# A helical minibinder against bacterial glutathione peroxidase

The starting design is a 69-residue helical minibinder set against a bacterial glutathione peroxidase. All structures and effects on binding here are computed, so they are plausible estimates rather than measurements.

Target: MLIPLLLACLSPVLPGGTMSPPASAAANPAWYADLPALDGAPLASDAVAGKVVLIVNVASKCGFTPQYEGLEKLHQTYKDRGFTVLGAPSNQFGGQEPGAPAEIASFCKLNYGVTFPLLAKQEVKGPGKSKLYAWLEGSGVGGGSSVKWNFEKFLVARDGRVLARWRSFTGPDSKELVAAIERALAE

Starting design: QDWLDHIDDIREQEENGEFKKHYPDAAKELKDSAKELLEARKKGASKKELKKLFDKFDKLIGEENKKRQ

The predicted pose of the binder on its target:
Amino acid sequence: MLIPLLLACLSPVLPGGTMSPPASAAANPAWYADLPALDGAPLASDAVAGKVVLIVNVASKCGFTPQYEGLEKLHQTYKDRGFTVLGAPSNQFGGQEPGAPAEIASFCKLNYGVTFPLLAKQEVKGPGKSKLYAWLEGSGVGGGSSVKWNFEKFLVARDGRVLARWRSFTGPDSKELVAAIERALAE
Amino acid sequence: QDWLDHIDDIREQEENGEFKKHYPDAAKELKDSAKELLEARKKGASKKELKKLFDKFDKLIGEENKKRQ
Repeated sequence: MLIPLLLACLSPVLPGGTMSPPASAAANPAWYADLPALDGAPLASDAVAGKVVLIVNVASKCGFTPQYEGLEKLHQTYKDRGFTVLGAPSNQFGGQEPGAPAEIASFCKLNYGVTFPLLAKQEVKGPGKSKLYAWLEGSGVGGGSSVKWNFEKFLVARDGRVLARWRSFTGPDSKELVAAIERALAE
Repeated sequence: QDWLDHIDDIREQEENGEFKKHYPDAAKELKDSAKELLEARKKGASKKELKKLFDKFDKLIGEENKKRQ
């Protein structure tokens, strides 16, 4: 006599279609500890500490790269309310971020006027993924899958709870994304 | 190559209505480009041909993202 709820191969989905969305990850107020900035220095803690953070894996040579403009607009709109965008350059998707740190910084500044902080170039999927992306993936938010392309977005609360995830197709001007930022700031 | 895996993401996003949700004015053009890419893969197109069709889709996305500001 098997209890269908407790056995892997016989575990039907018993709550109807009304399950609550997954809760945000547990608070982690020091999630940014030891993160390297793009220039190789430690990321300044006041760049992210106590802020709502939109973490975005980025690249310079992608169809989604124009989203930098909207990301900078988000940053400027909300930075004085305790918000920042945090860019994580990665070359893992199509080889679309091949440049050295100085080239990446120059590209972002000259082409898009980026003022939000950028992290060191890193892996965001696979066995070599950074501690940051292992943590984001491990939160289970958005289903817990590996990052699949450039310009995926994770929203992190002031206390380090991972709140939401959006795929590349969701632009920074998305009403859903903006509303999530507003809600996170209101906490 | 990881862009080959992204073809599956493109299919998923189209099937879930994400093109229309995020790019309403270009949804048909994006869908047609994605279908061309997916049909070519089903027919066993070469990696080189798939890359050309993928780059066409990526360029369309880029054009639409530039419009949104």

Much of the binder gathers around two aromatic target residues. Binder W3 and H6 in helix 1, with F54 in helix 4, rest on target W149, while binder Q13, F19, H22, Y23, F57 and I61 surround target F169. Helix 4 also runs along target G63, F64 and P66, and salt bridges reach target R167, D173 and E176.

A mutation is carried forward only when its trial improves on the running best.

## Hydrogen bonds to the target's loops

Trial 1 places D2A in the starting design and is predicted to be unfavorable to binding. Binder D2, in helix 1, hydrogen-bonds to the backbone of target F93 and G94. Alanine still touches F93, but its methyl group cannot accept hydrogen bonds. A new salt bridge from binder D5 to target K125 apparently does not compensate.

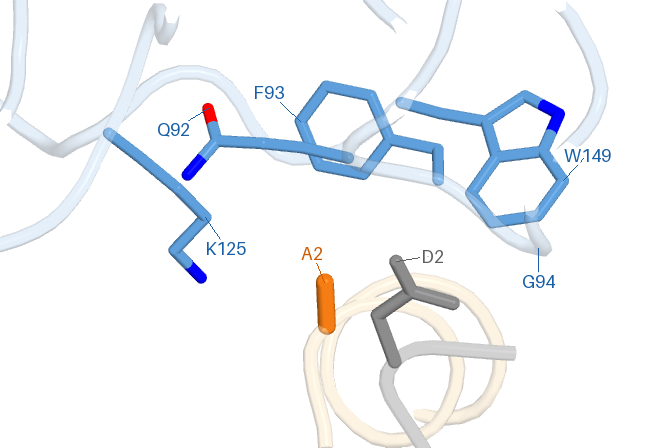
D2A beside target Q92, F93, G94, K125 and W149, with the old side chain gray, the new one orange and target residues blue. Only one of the repeated predictions is pictured each time, with dashes for its possible hydrogen bonds; some don't hold up in repeat predictions, and the text doesn't count them.

In trial 2, predicted binding by the D58T variant trails that of the running best. Binder D58, in helix 4, hydrogen-bonds to the backbone of target G63, which threonine only grazes. The bonds from binder G62 to target G63 and from binder D2 to target F93 also go, suggesting that the aspartate helps seat the binder.

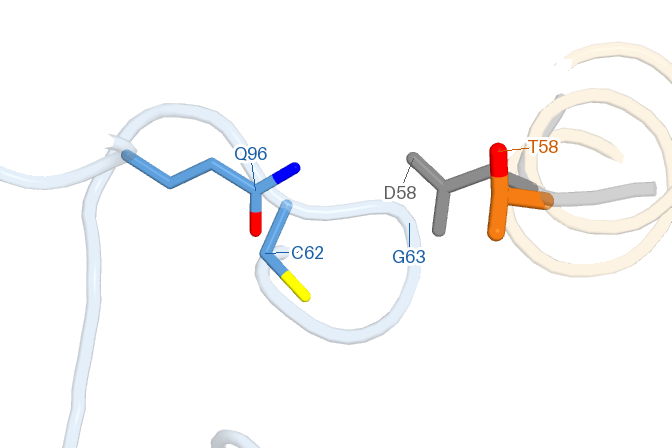
D58T beside target C62, G63 and Q96.

## Around target F169 and along helix 4

The computed effect of H22N/R68K in trial 3 is stronger binding, and the pair joins the running best. In helix 2, asparagine keeps histidine's contact with target F169 but leaves T170. In helix 4, lysine preserves the salt bridge to target D173.

Elsewhere, binder H6 reaches target F169, and binder Q69 meets target P66 and hydrogen-bonds to the backbone of target G70, while binder G62 loses its backbone bond to target G63. The gain may come from this resettling, and neither mutation can be credited alone.

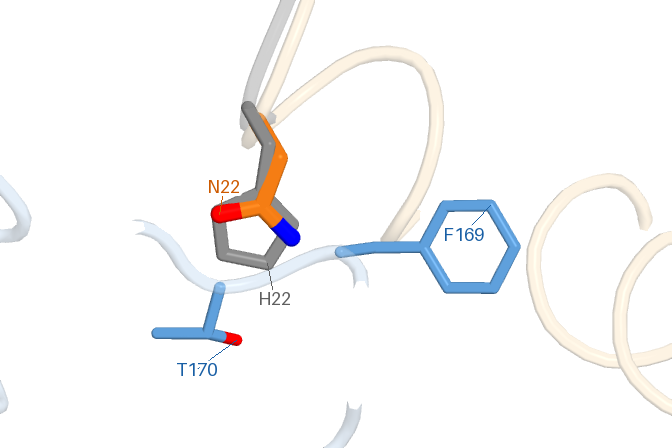
H22N beside target F169 and T170.

Trial 4 tests Q13F/G62S, and predicted affinity drops sharply. Phenylalanine in helix 1 lies against target F169, as glutamine does, and serine in helix 4 restores the backbone bond to target G63. However, binder N22 and Y23 leave target F169, and binder Q69 leaves target P66. Added bulk at either site may displace these neighbors.

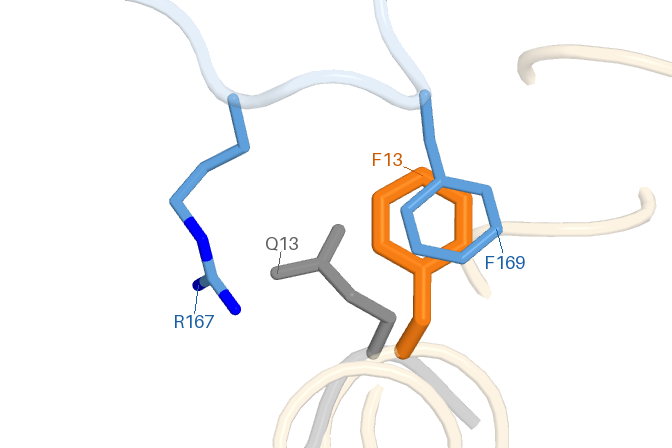
Q13F beside target R167 and F169.

Trial 5 introduces N22R; relative to the running best, modelled binding deteriorates. Arginine keeps the contact with target F169 and adds T170, much like the original histidine. The contacts do not explain the decline, but they show that touching more of the target need not help.

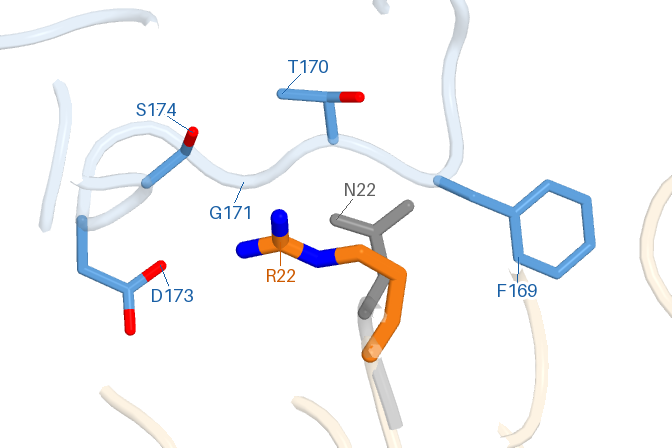
N22R beside target F169, T170, G171, D173 and S174.

## The surface at target F64 and W149

In trial 6, the prediction is that H6Y favors binding, and it is carried forward. Histidine at this helix 1 position touches target W149 and F169, whereas tyrosine lies against target F64 and W149. Its larger ring plausibly fits this aromatic surface better. As the only mutation in the trial, it can take the credit.

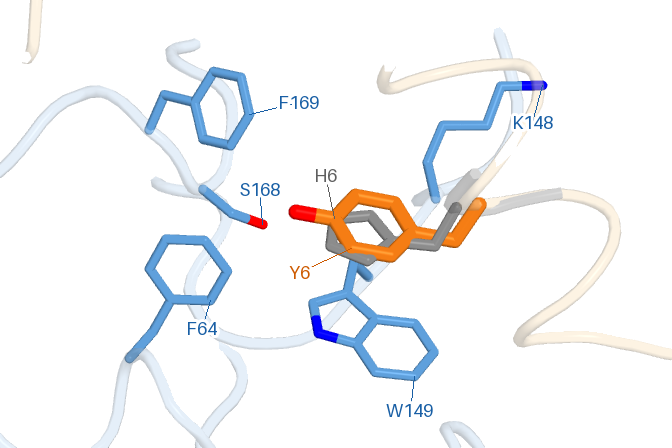
H6Y beside target F64, K148, W149, S168 and F169.

In trial 7, the Y6F/G62A variant falls far behind the running best in predicted binding. Phenylalanine keeps target F64 and W149 and adds F169, while alanine settles on target G63 with a backbone hydrogen bond. Yet contacts present in the running best disappear: binder I10 leaves target F169, and binder D58 loses a hydrogen bond to target Q96. The missing hydroxyl, the added methyl or both could be responsible.

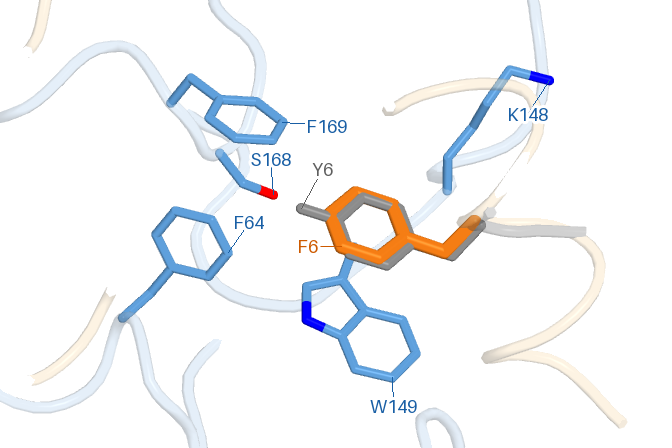
Y6F beside target F64, K148, W149, S168 and F169.

## Helices 2 and 4

The expected effect of K20D in trial 8 is that binding gets neither stronger nor weaker, so K20 stays. Neither side chain at this helix 2 position makes lasting contact with the target, which probably explains why reversing the charge matters so little.

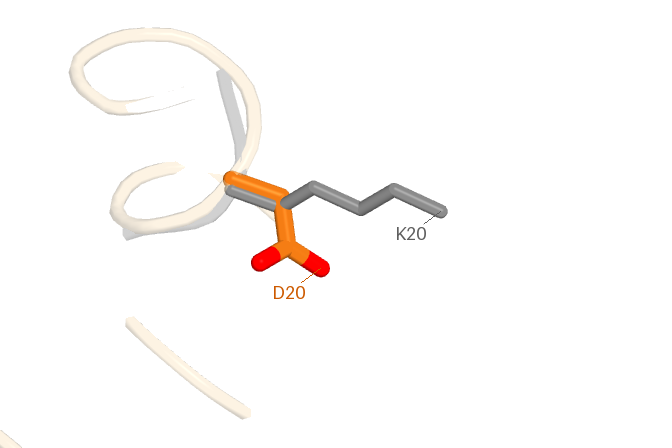
K20D, with no target residue close enough to be drawn.

Trial 9 makes the mutation F57L, and computed affinity falls steeply. Binder F57, in helix 4, rests on target F169, whereas leucine has no stable hold on the target. Hydrophobicity alone seems insufficient here, and the reach and flat face of the ring probably matter.

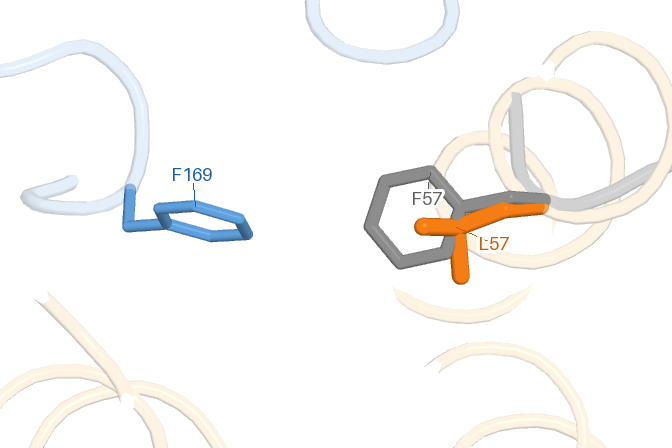
F57L beside target F169.

With D58S/I61V in trial 10, predicted binding declines relative to the running best. Serine gives up aspartate's hydrogen bonds to target G63 and Q96. Valine, a carbon smaller than isoleucine, keeps target F64 but loses G63 and F169. Although binder N22 gains target T170, shortening these side chains appears to thin the helix 4 interface, with each mutation's share unknown.

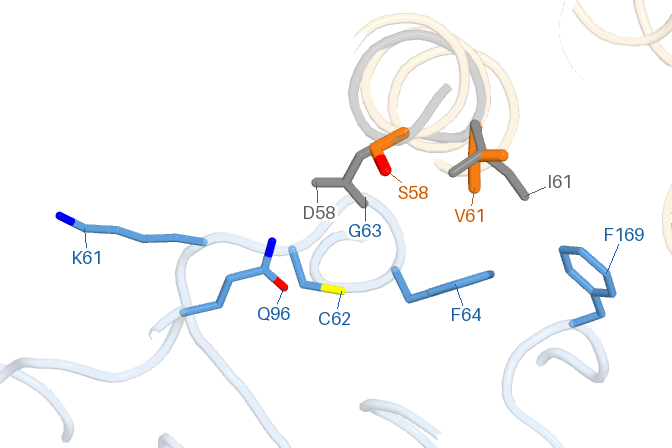
D58S/I61V beside target K61, C62, G63, F64, Q96 and F169.

Trial 11 puts E18V into the running best, where it is modelled as unfavorable to binding. Glutamate in helix 2 only brushes target F169, while valine sits against it. Binder Y6 also gains that ring as binder I10 loses it. The new hydrophobic contact may therefore rearrange the existing packing rather than add to it.

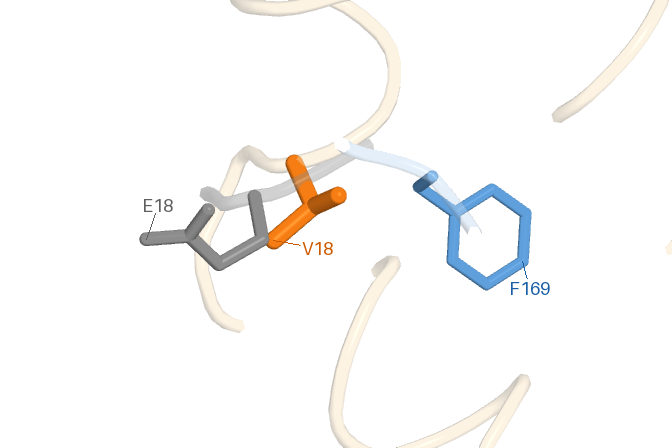
E18V beside target F169.

## Helices 1 and 3

In trial 12, computed binding by the Y6F/I10N variant is far below that of the running best. Phenylalanine keeps target W149 but loses F64, and asparagine scarcely reaches target F169, where isoleucine makes good contact. A polar amide is probably a poor partner for that ring, although its effect cannot be separated from that of Y6F.

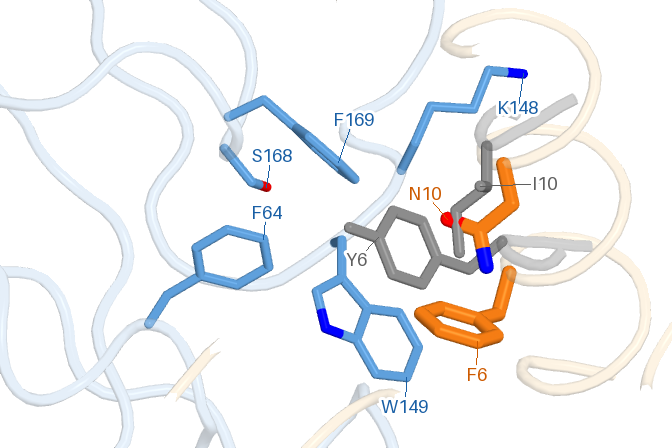
Y6F/I10N beside target F64, K148, W149, S168 and F169.

The predicted effect of K28Q/A34I in trial 13 is stronger binding, and both mutations are kept. These helix 3 positions have no persistent target contact before or after. Elsewhere, binder Y6 gains target K148 and binder N22 gains target T170, while binder I61 loses target F169. An indirect change in how the helices sit is possible, but the contacts establish neither the cause nor which mutation matters.

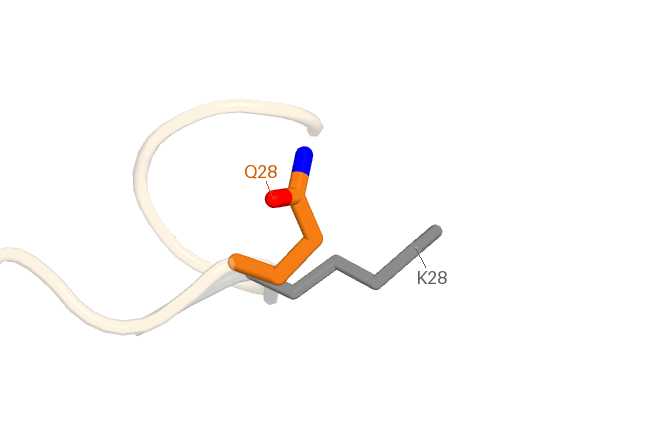
K28Q, with no target residue near enough to be shown.

## The aromatic surface and the binder's C-terminus

Trial 14 tests Y6R, and predicted affinity goes down. Tyrosine touches target F64, K148 and W149, of which arginine retains only W149. A flexible, charged chain probably covers this surface less well than the ring, and its charge may be unwelcome near target K148.

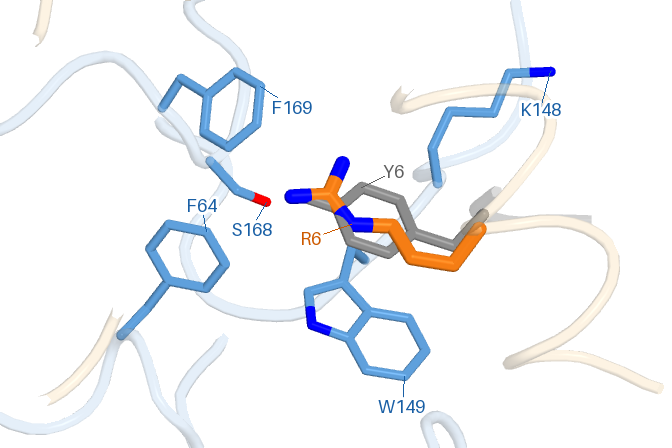
Y6R beside target F64, K148, W149, S168 and F169.

Trial 15 introduces Y6F/I61Y; against the running best, modelled binding deteriorates greatly. Binder F6 trades target K148 for S168. Binder Y61 keeps target G63 and F64, adds F169 and hydrogen-bonds to target Q67, while binder G62 regains its backbone bond to target G63.

These gains do not explain the result, though the bulky Y61 could strain the fit. Every variant containing Y6F fares much worse, which hints that the hydroxyl matters, but each also carries another mutation.

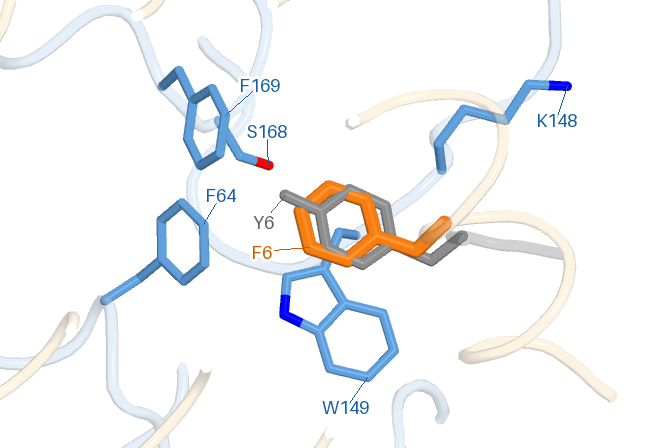
Y6F beside target F64, K148, W149, S168 and F169.

In trial 16, F57E is predicted to work against binding. Like leucine, glutamate fails to maintain the contact with target F169, and the return of binder I61 to that ring does not make up for it. Losses with both a hydrophobic and a charged replacement suggest that the aromatic pairing is what counts.

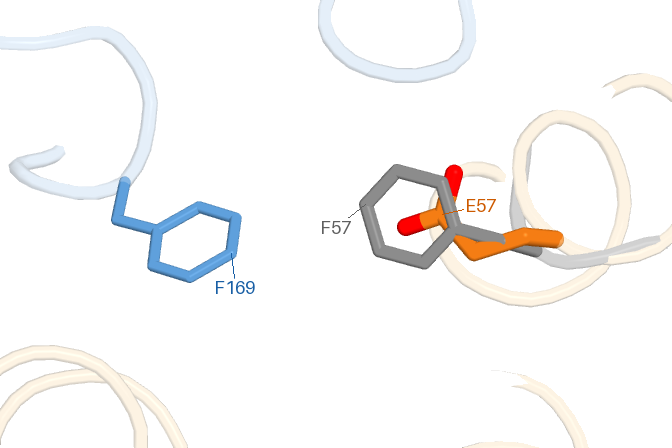
F57E beside target F169.

In trial 17, the F54N variant is expected to bind less well than the running best. Binder F54 lies against target W149, while the smaller, polar asparagine finds no lasting partner. Binder Y6 also loses target K148, and binder N22 loses target T170, so removing this helix 4 ring may loosen the wider interface.

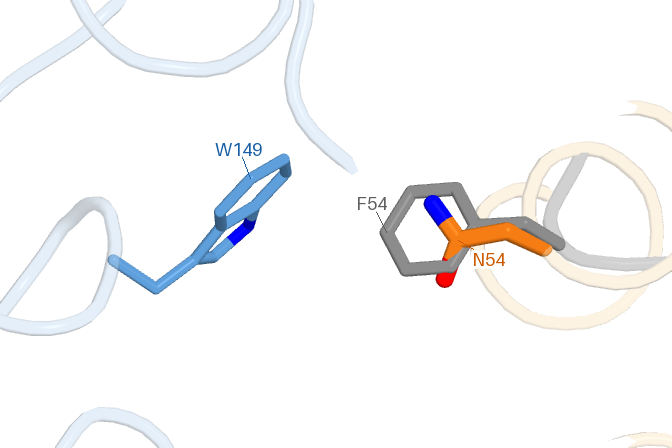
F54N beside target W149.

The computed effect of Y6L/Q69D in trial 18 is much weaker binding. Leucine keeps target W149 and picks up F93, but loses F64 and K148. At the binder's C-terminus, aspartate gives up glutamine's hydrogen bond to the backbone of target G70 and puts a negative charge beside target E69. Poorer packing and charge repulsion could both contribute.

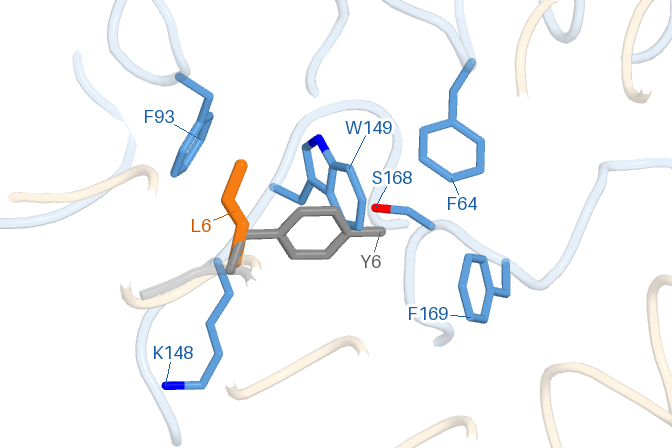
Y6L beside target F64, F93, K148, W149, S168 and F169.

## What this target wants from a binder

The overall best design comes from trial 13 and carries H6Y/H22N/K28Q/A34I/R68K. It is predicted to bind far better than the start, and its interface is modelled with confidence.

Final design: QDWLDYIDDIREQEENGEFKKNYPDAAQELKDSIKELLEARKKGASKKELKKLFDKFDKLIGEENKKKQ

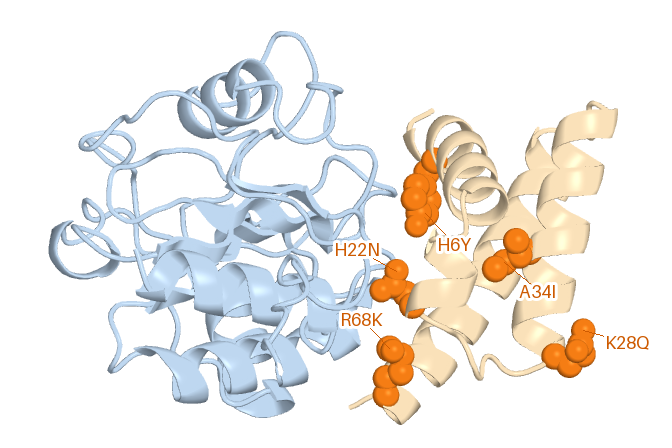
The whole final complex, with the target pale blue, the binder pale orange and side chains that differ from the start as orange spheres.

The predictions favor aromatic side chains against the target's aromatic surface: tyrosine at binder position 6 against target F64, K148 and W149, phenylalanine at 54 against target W149, and phenylalanine at 57 against target F169. Isoleucine at binder positions 10 and 61 also looks suitable, though that evidence comes from paired mutations. Binder W3, F19 and Y23 complete this packing but are untested.

Around this core, the predictions favor aspartate at binder positions 2 and 58, for hydrogen bonds to the target's loops, and asparagine over arginine at 22. The best design also keeps binder Q69 bonded to target G70, and salt bridges from binder D9, K21 and K68 to target R167, E176 and D173, respectively. Helix 3 deserves attention too, since K28Q/A34I helps without lasting target contact.

The predictions discourage replacing the core rings with aliphatic or polar side chains, removing the hydrogen-bonding aspartates, or adding valine at binder position 18. With less certainty, because the mutations come in pairs, they also discourage enlarging binder positions 13, 61 and 62 or placing an acid beside target E69. Overall, they favor preserving the fit around target W149 and F169 over simply adding contacts.